# Mutations in a helical minibinder directed at a Colletotrichum integral membrane protein

The starting design is a 76-residue minibinder whose three helices lie against a largely nonpolar, helical surface of an integral membrane protein from Colletotrichum. All structures and binding outcomes described here come from computational prediction, and none is measured.

Target sequence: MASGQFFDPLVALRITPLVSSTCTLLFAWDQHFFLSLFNDTSELRKKSAPMLKPYFNTFFSRGVFFVLGFIAVSTSTGIANLYSQPATLRSQGNYWWYAAGAAMSAGHLLYVPAVAPHVKALADAKDDDDVNGILDKWLKANWLRMVTVDFGAWLAFGVGALSTLRM

Starting binder sequence: MIEKIKEFIAAAKLGKPKIAIELEIEIILEIAEELFEYLYGPDGGSEELRIVRRLRRRRRPRIRRARRELRELERQ

This is the structural model for those sequences.
């Protein structure tokens, strides 16, 4: 176990799910921010339409591994916190913040049935399909996932970490 | 899938985060494999499906060890 002025394993464990869920939340926001630009005006929709299918498919194939990685870290370290000095967490009122954060991080995966059909529709899209319309549907599902489970996980871990470390 | 979730829950209840993490990663990779089979077909033609299958294959010794350790702990 490292000790001294720059590393405390318990402090690192208390913070890790916050850092990881921040990455999830920021990545989800960036996805919405940048991808929505393709549909922002009638001109952008028209000019982006021919490239959108290959662009989105490349984006998804690379991005999904980052998201799954962050979800794995957030859920695992959130759970690990519940077993690392749990009496301290309960006395501070923070046990359930870490539990809620872990549950909400895993809740990201509950959106797979809502998101996957839009991804498949883009992957299978034909030249006469409205790919910008399919992207709009994906953006709506991604926004809902972000503002519910991704934000909720981040908020819960933030409350838990700030409260635990101030005491 | 259900059995893997039960094993993960058991490792978490026993307070063994290293075992729980290995099992969680396996669950996530299985979900990813099922998703990519849905999106691209099960024939293994997509790069994404090959990557996930390779990762699951490379991790099999770790998963077998984690399960063995979990079973030993449950016998106590």
């Amino acid at each position: 176990m490292a000790s001294g002025q720059f590393f405390d394993p318990l402090v690192a464990l208390r913070i890790t799910p916050l850092v990881s869920s921040t990455c999830t939340l920021l990545f989800a926001w960036d996805q919405h921010f940048f991808l929505s630009l393709f549909n922002d005006t009638s001109e952008l929709r028209k000019k982006s339409a021919p490239m959108l299918k290959p662009y989105f498919n490349t984006f998804f194939s690379r991005g999904v591994f980052f998201v799954l990685g962050f979800i794995a870290v957030s859920t695992s370290t959130g759970i690990a916190n519940l077993y690392s000095q749990p009496a301290t967490l309960r006395s501070q009122g923070n046990y359930w913040w870490y539990a809620a954060g872990a549950a909400m991080s895993a809740g990201h995966l509950l959106y797979v049935p809502a998101v996957a059909p839009h991804v498949k529709a883009l992957a299978d899209a034909k030249d006469d399909d409205d790919v910008n319309g399919i992207l709009d549907k994906w953006l709506k599902a991604n926004w809902l996932r972000m503002v519910t489970v991704d934000f909720g996980a981040w908020l819960a871990f933030g409350v838990g970490a700030l409260s635990t470390l101030r005491m | 899938m259900i059995e893997k979730i039960k094993e993960f829950i058991a490792a978490a209840k026993l307070g063994k985060p290293k075992i729980a993490i290995e099992l969680e990663i396996e669950i996530i990779l299985e979900i990813a494999e099922e998703l990519f089979e849905y999106l691209y077909g099960p024939d293994g033609g997509s790069e994404e499906l090959r990557i996930v299958r390779r990762l699951r294959r490379r991790r099999r010794p770790r998963i077998r060890r984690a399960r063995r350790e979990l079973r030993e702990l449950e016998r106590q």

Binder helix 2 supplies most of the interface. At one end, E24 hydrogen-bonds to target S76. At the other, F36 rests on target V64 and F65, Y38 on target A116 and K120, and L39 on target F60, V119 and K120. Helix 1 reaches target I79 through F8 and target Y83 through A12, while helix 3 lies along target S61 and F65. Each round mutates the reference, meaning the best design so far. Residues belong to the binder unless labelled as the target's.

1. E48N raises predicted affinity sharply. In helix 3, the glutamate hydrogen-bonds to target S61, whereas the asparagine bonds to that residue's backbone and also contacts target F65. A shorter, neutral side chain plausibly suits this polar spot beside an aromatic ring better than a charge does. Although I28 loses contact with target L68, the variant becomes the reference.

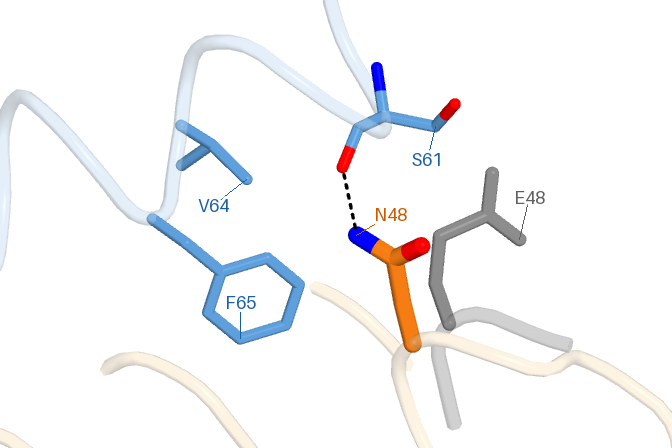
E48N is shown with the old side chain in gray, the new one in orange, and target S61, V64 and F65 in blue. Throughout, dashed lines are the polar contacts of just the one model drawn; the text goes by what most predictions agree on, which may be fewer bonds.

2. I21L with F36H is strongly disfavored by the calculation. In the reference, these helix 2 residues meet target S76 and target V64 and F65, respectively. The variant cannot be placed reliably on the target. Histidine may cover the nonpolar patch less well than phenylalanine, but its effect cannot be separated from that of I21L.

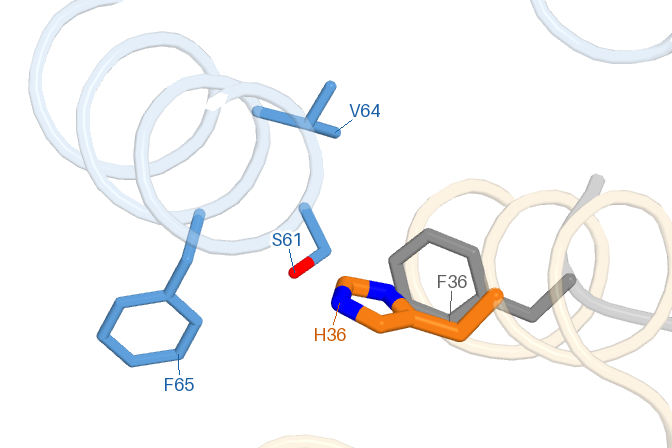
F36H is shown beside target S61, V64 and F65.

3. L39F with N48I gives a large predicted loss. The first mutation enlarges the side chain that sits among target F60, V119 and K120, and the second removes the amide that bonds to target S61. Crowding or the missing bond could be responsible, but there is no dependable model of the complex to tell them apart.

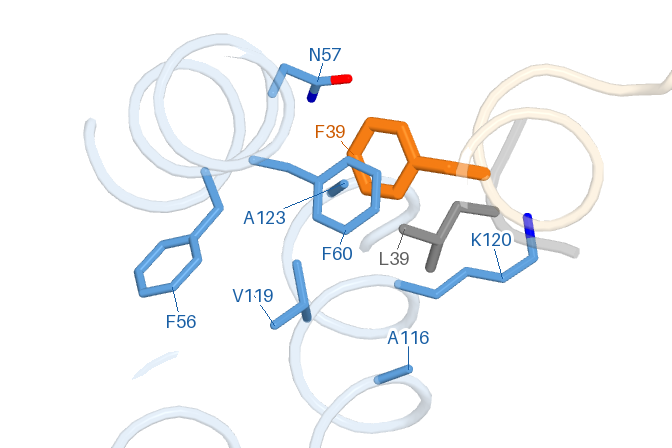
L39F is shown with nearby target residues, including F60, V119 and K120.

4. With Y38E, predicted affinity falls steeply. The tyrosine lies against target A116 and K120 and makes a backbone hydrogen bond to the latter. Glutamate might be expected to pair with that lysine, yet the variant finds no convincing placement. Because this is a single mutation, it suggests that the site needs the ring's packing surface or tolerates a charge poorly.

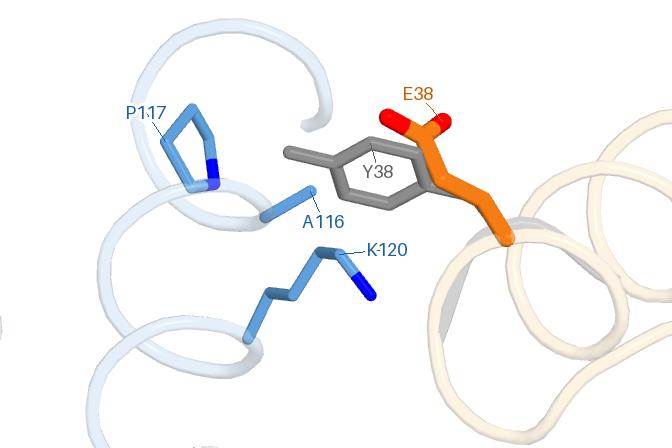
Y38E, laid onto the earlier design's pose, is shown with target A116, P117 and K120.

5. G15F with F36Q is far inferior by the score. G15 is a loop residue that only grazes target Y83, while F36 covers target V64 and F65. The variant's position is uncertain. Losing either the flexible glycine or the aromatic ring at position 36 could account for the result.

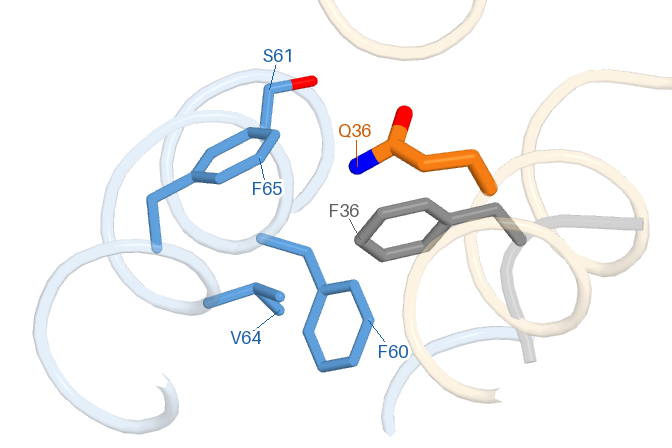
F36Q is shown near target F60, S61, V64 and F65.

6. A12R produces a large predicted loss. The alanine's backbone hydrogen bond to target Y83 gives way to an arginine contact with target A80. F8 moves from target I79 to target S76, P17 leaves target Y83, and I21 leaves target S76. One possible reason is that a long, charged side chain suits the nonpolar surface around target A80 poorly.

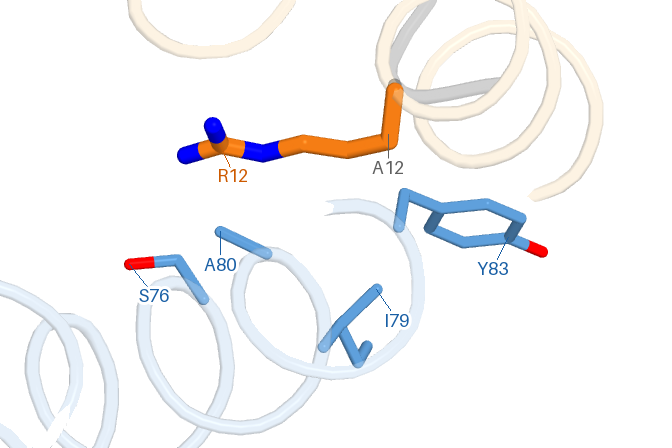
A12R is shown with target S76, I79, A80 and Y83, with the old binder laid onto the new pose.

7. The calculation strongly disfavors E24H with I31F. In helix 2, the histidine touches target A72, T75 and S76 but lacks the glutamate's hydrogen bond to the serine. The phenylalanine keeps the contact with target L109 and adds target V112. The extra packing may fail to repay the lost bond, or the ring at position 31 may be too bulky.

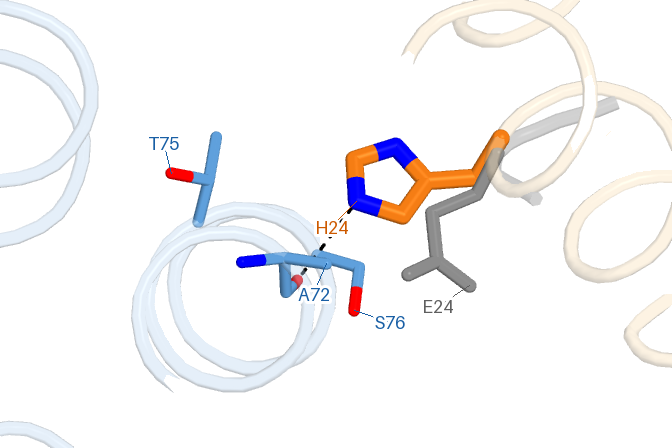
E24H is shown against target A72, T75 and S76.

8. L39F with N48E lowers predicted affinity greatly. The return to glutamate undoes the favorable round 1 mutation beside target S61, which could be enough to explain the loss. No reliable complex emerges, so the effect of phenylalanine near target F60 remains unresolved.

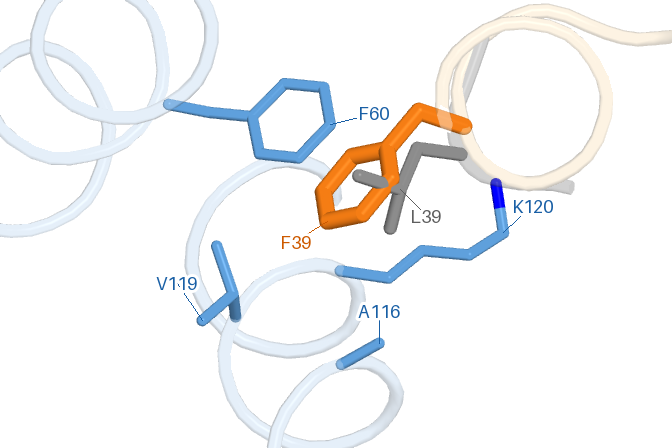
L39F is shown among target F60, A116, V119 and K120.

9. E24G with F36W is far inferior to the reference by the score. Glycine removes the side chain that bonds to target S76 and tends to destabilize helices. Tryptophan stays aromatic but needs more room over target V64 and F65. Either could matter, and the modelled placement is too uncertain to show new contacts.

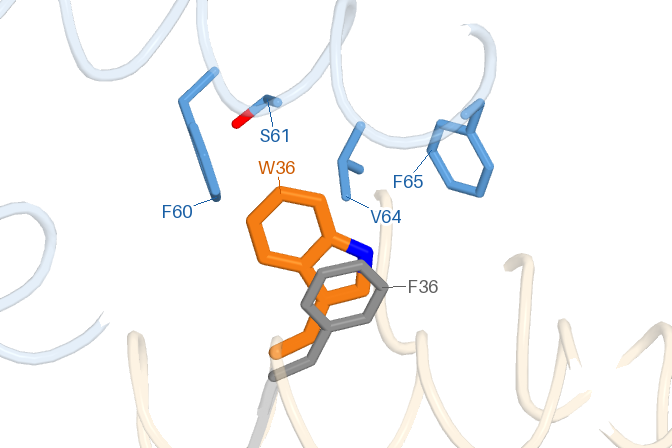
F36W is shown with target F60, S61, V64 and F65.

10. A32I causes a steep fall in predicted affinity. This helix 2 alanine only brushes target L68, whereas isoleucine engages target V64, F65 and L68. The binder shifts, however, and loses the F8 contact with target I79 and the A12 and P17 contacts with target Y83. Added bulk here appears to lever the far end of the interface out of place.

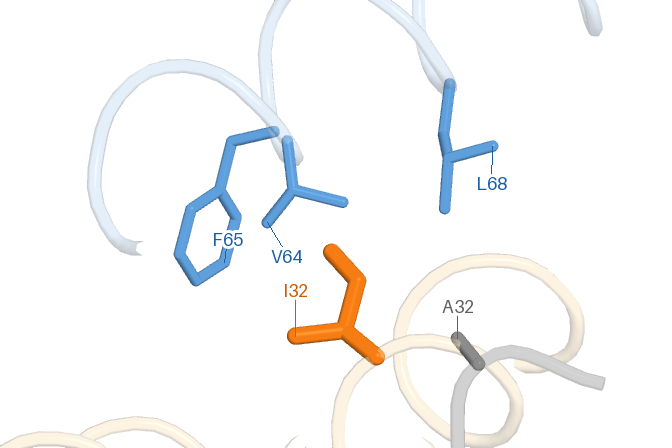
A32I is shown facing target V64, F65 and L68.

11. F36E with I51Y is heavily disfavored by the calculation. Both original residues contact target F65, from helices 2 and 3 respectively, and the variant has no trustworthy placement. A carboxylate on this nonpolar patch is probably costly, although the larger tyrosine may also contribute.

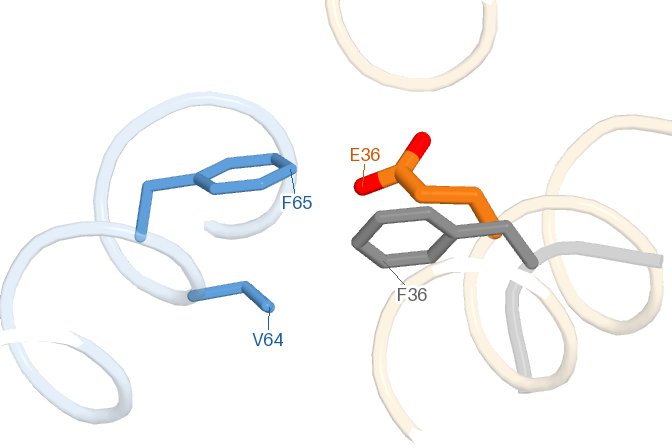
F36E is shown next to target V64 and F65.

12. A12L with L39I yields a large predicted gain. I39 retains target F60, V119 and K120 and adds target A116. L12 gives up the backbone bond to target Y83 and only skims target L13 and A80. The binder resettles, bringing F8 onto target S76 and T77 and I9 onto target I79. The contacts lost in round 6 disappear here too, so they do not seem essential. Neither mutation can be credited alone, and both join N48 in the new reference.

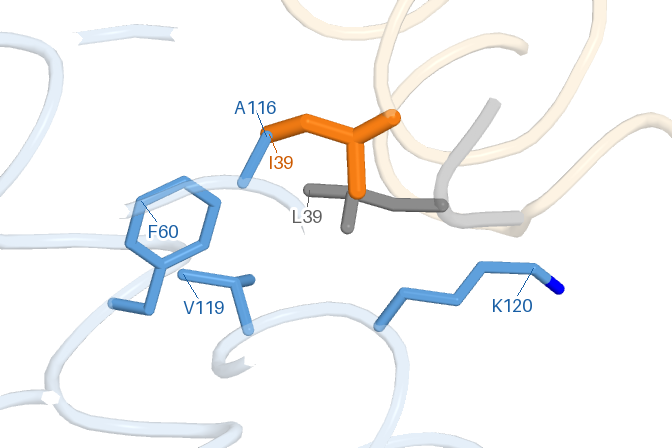
L39I is shown among target F60, A116, V119 and K120.

13. With K4L and I31V, predicted affinity falls sharply. Position 4, in helix 1, has no persistent target contact before or after. The shorter valine only just reaches target L68 and L109, against which isoleucine sits. The binder shifts, and F8, I9 and K13 lose interactions with target T77, A80 and Y83, respectively. Thinner packing at position 31 is a plausible cause, though it is not tested alone.

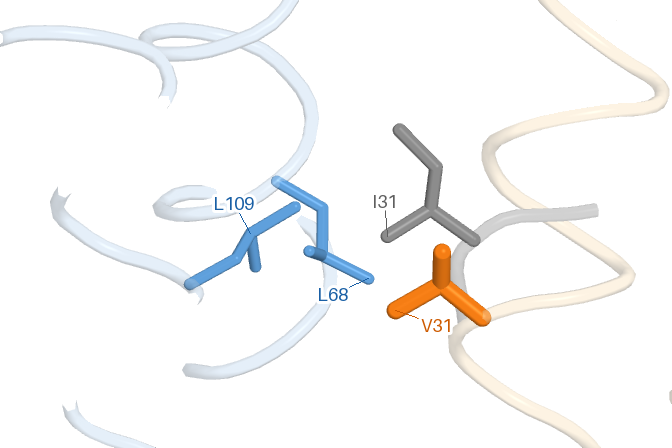
I31V is shown with target L68 and L109.

14. K6A with S46H is inferior by the score. Neither original residue holds a steady contact, and the new loop histidine merely grazes target S61. The binder moves, gaining contacts that include Y38 with target P117 but losing the same helix 1 interactions as in round 13. The local contacts do not explain the movement.

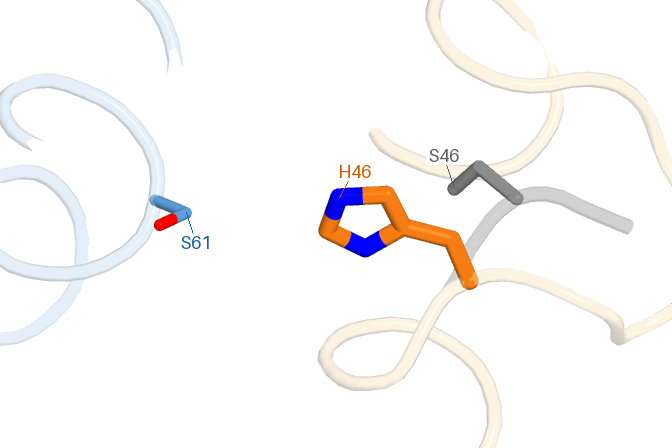
S46H is shown near target S61.

15. A10L brings a predicted loss. Neither side chain at this helix 1 position engages the target steadily. I28 gains target A72, while K13 loses its bond to the backbone of target Y83 and A32 leaves target F65. The effect is presumably indirect.

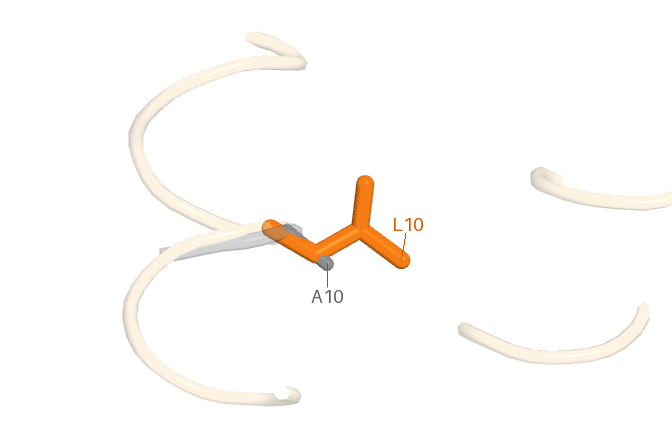
A10L is shown with the old binder laid onto the new pose and no target residue close enough to draw.

16. E47P is disfavored by the calculation. Position 47, early in helix 3, makes no lasting target contact in either form. The binder nevertheless shifts: Y38 gains target K120, but F8 leaves target T77 and I9 leaves target I79 and A80. Proline may alter the backbone next to N48, although the contacts do not establish this.

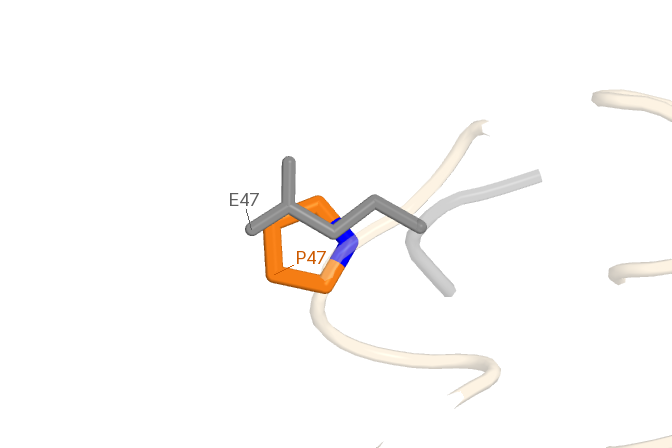
E47P is shown with no target residue close enough to draw.

17. F8R lowers predicted affinity. The phenylalanine lies across target S76 and T77, whereas the arginine finds no stable partner. As the binder moves, L12 and P17 reach target Y83, but I9 loses target I79 and A80, and K13 loses its hydrogen bond. The ring probably helps seat helix 1 in a way that a flexible, charged side chain does not.

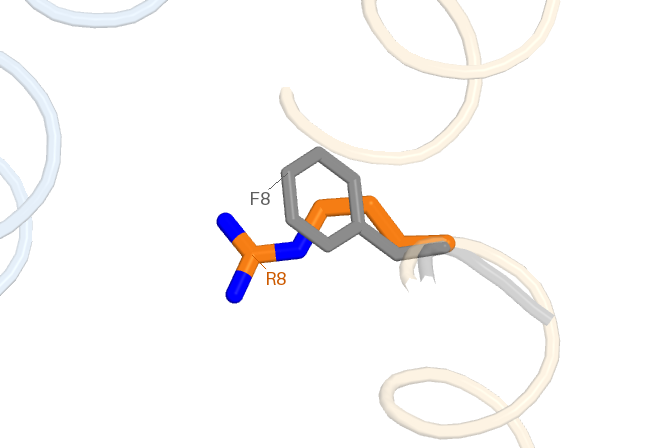
F8R is shown with the old binder laid onto the new pose and no target residue within drawing range.

The best design overall is the round 12 variant, which carries A12L, L39I and E48N. It is far superior to the start by the score, and its interface is predicted with confidence.

Final binder sequence: MIEKIKEFIAALKLGKPKIAIELEIEIILEIAEELFEYIYGPDGGSENLRIVRRLRRRRRPRIRRARRELRELERQ

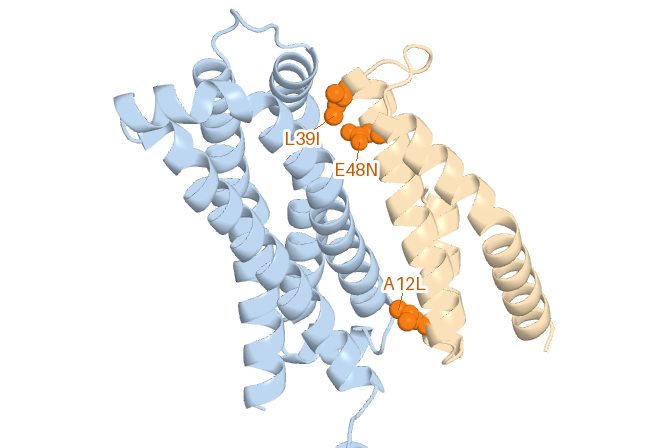
The final complex is shown with the target in pale blue, the binder in pale orange, and side chains that differ from the start as orange spheres.

Against this target, the predictions favor a mostly nonpolar face on helix 2. F36 covers target F60, V64 and F65, Y38 lies along target V112, P113 and A116, and the branched I39 fits among target F60, A116, V119 and K120. Size appears to matter near the middle of the helix, with a medium-sized isoleucine at position 31 against target L68 and L109 and a small alanine at position 32. On helix 1, the favored arrangement has an aromatic F8 over target S76 and T77 and an aliphatic I9 against target I79, A80 and Y83. Polar residues serve where they have partners: E24 bonds to target S76 and the backbone of target V73, K13 bonds to the backbone of target Y83, and a neutral N48 sits beside target S61.

Single mutations indicate that the predictions disfavor arginine at positions 8 and 12, glutamate at 38 and 48, and the bulk of isoleucine at 32. Every variant that replaces E24, I31 or F36 also fares much worse in the calculation, though always with a second mutation present. Even positions without steady target contact call for care, since A10L and E47P each give a predicted loss.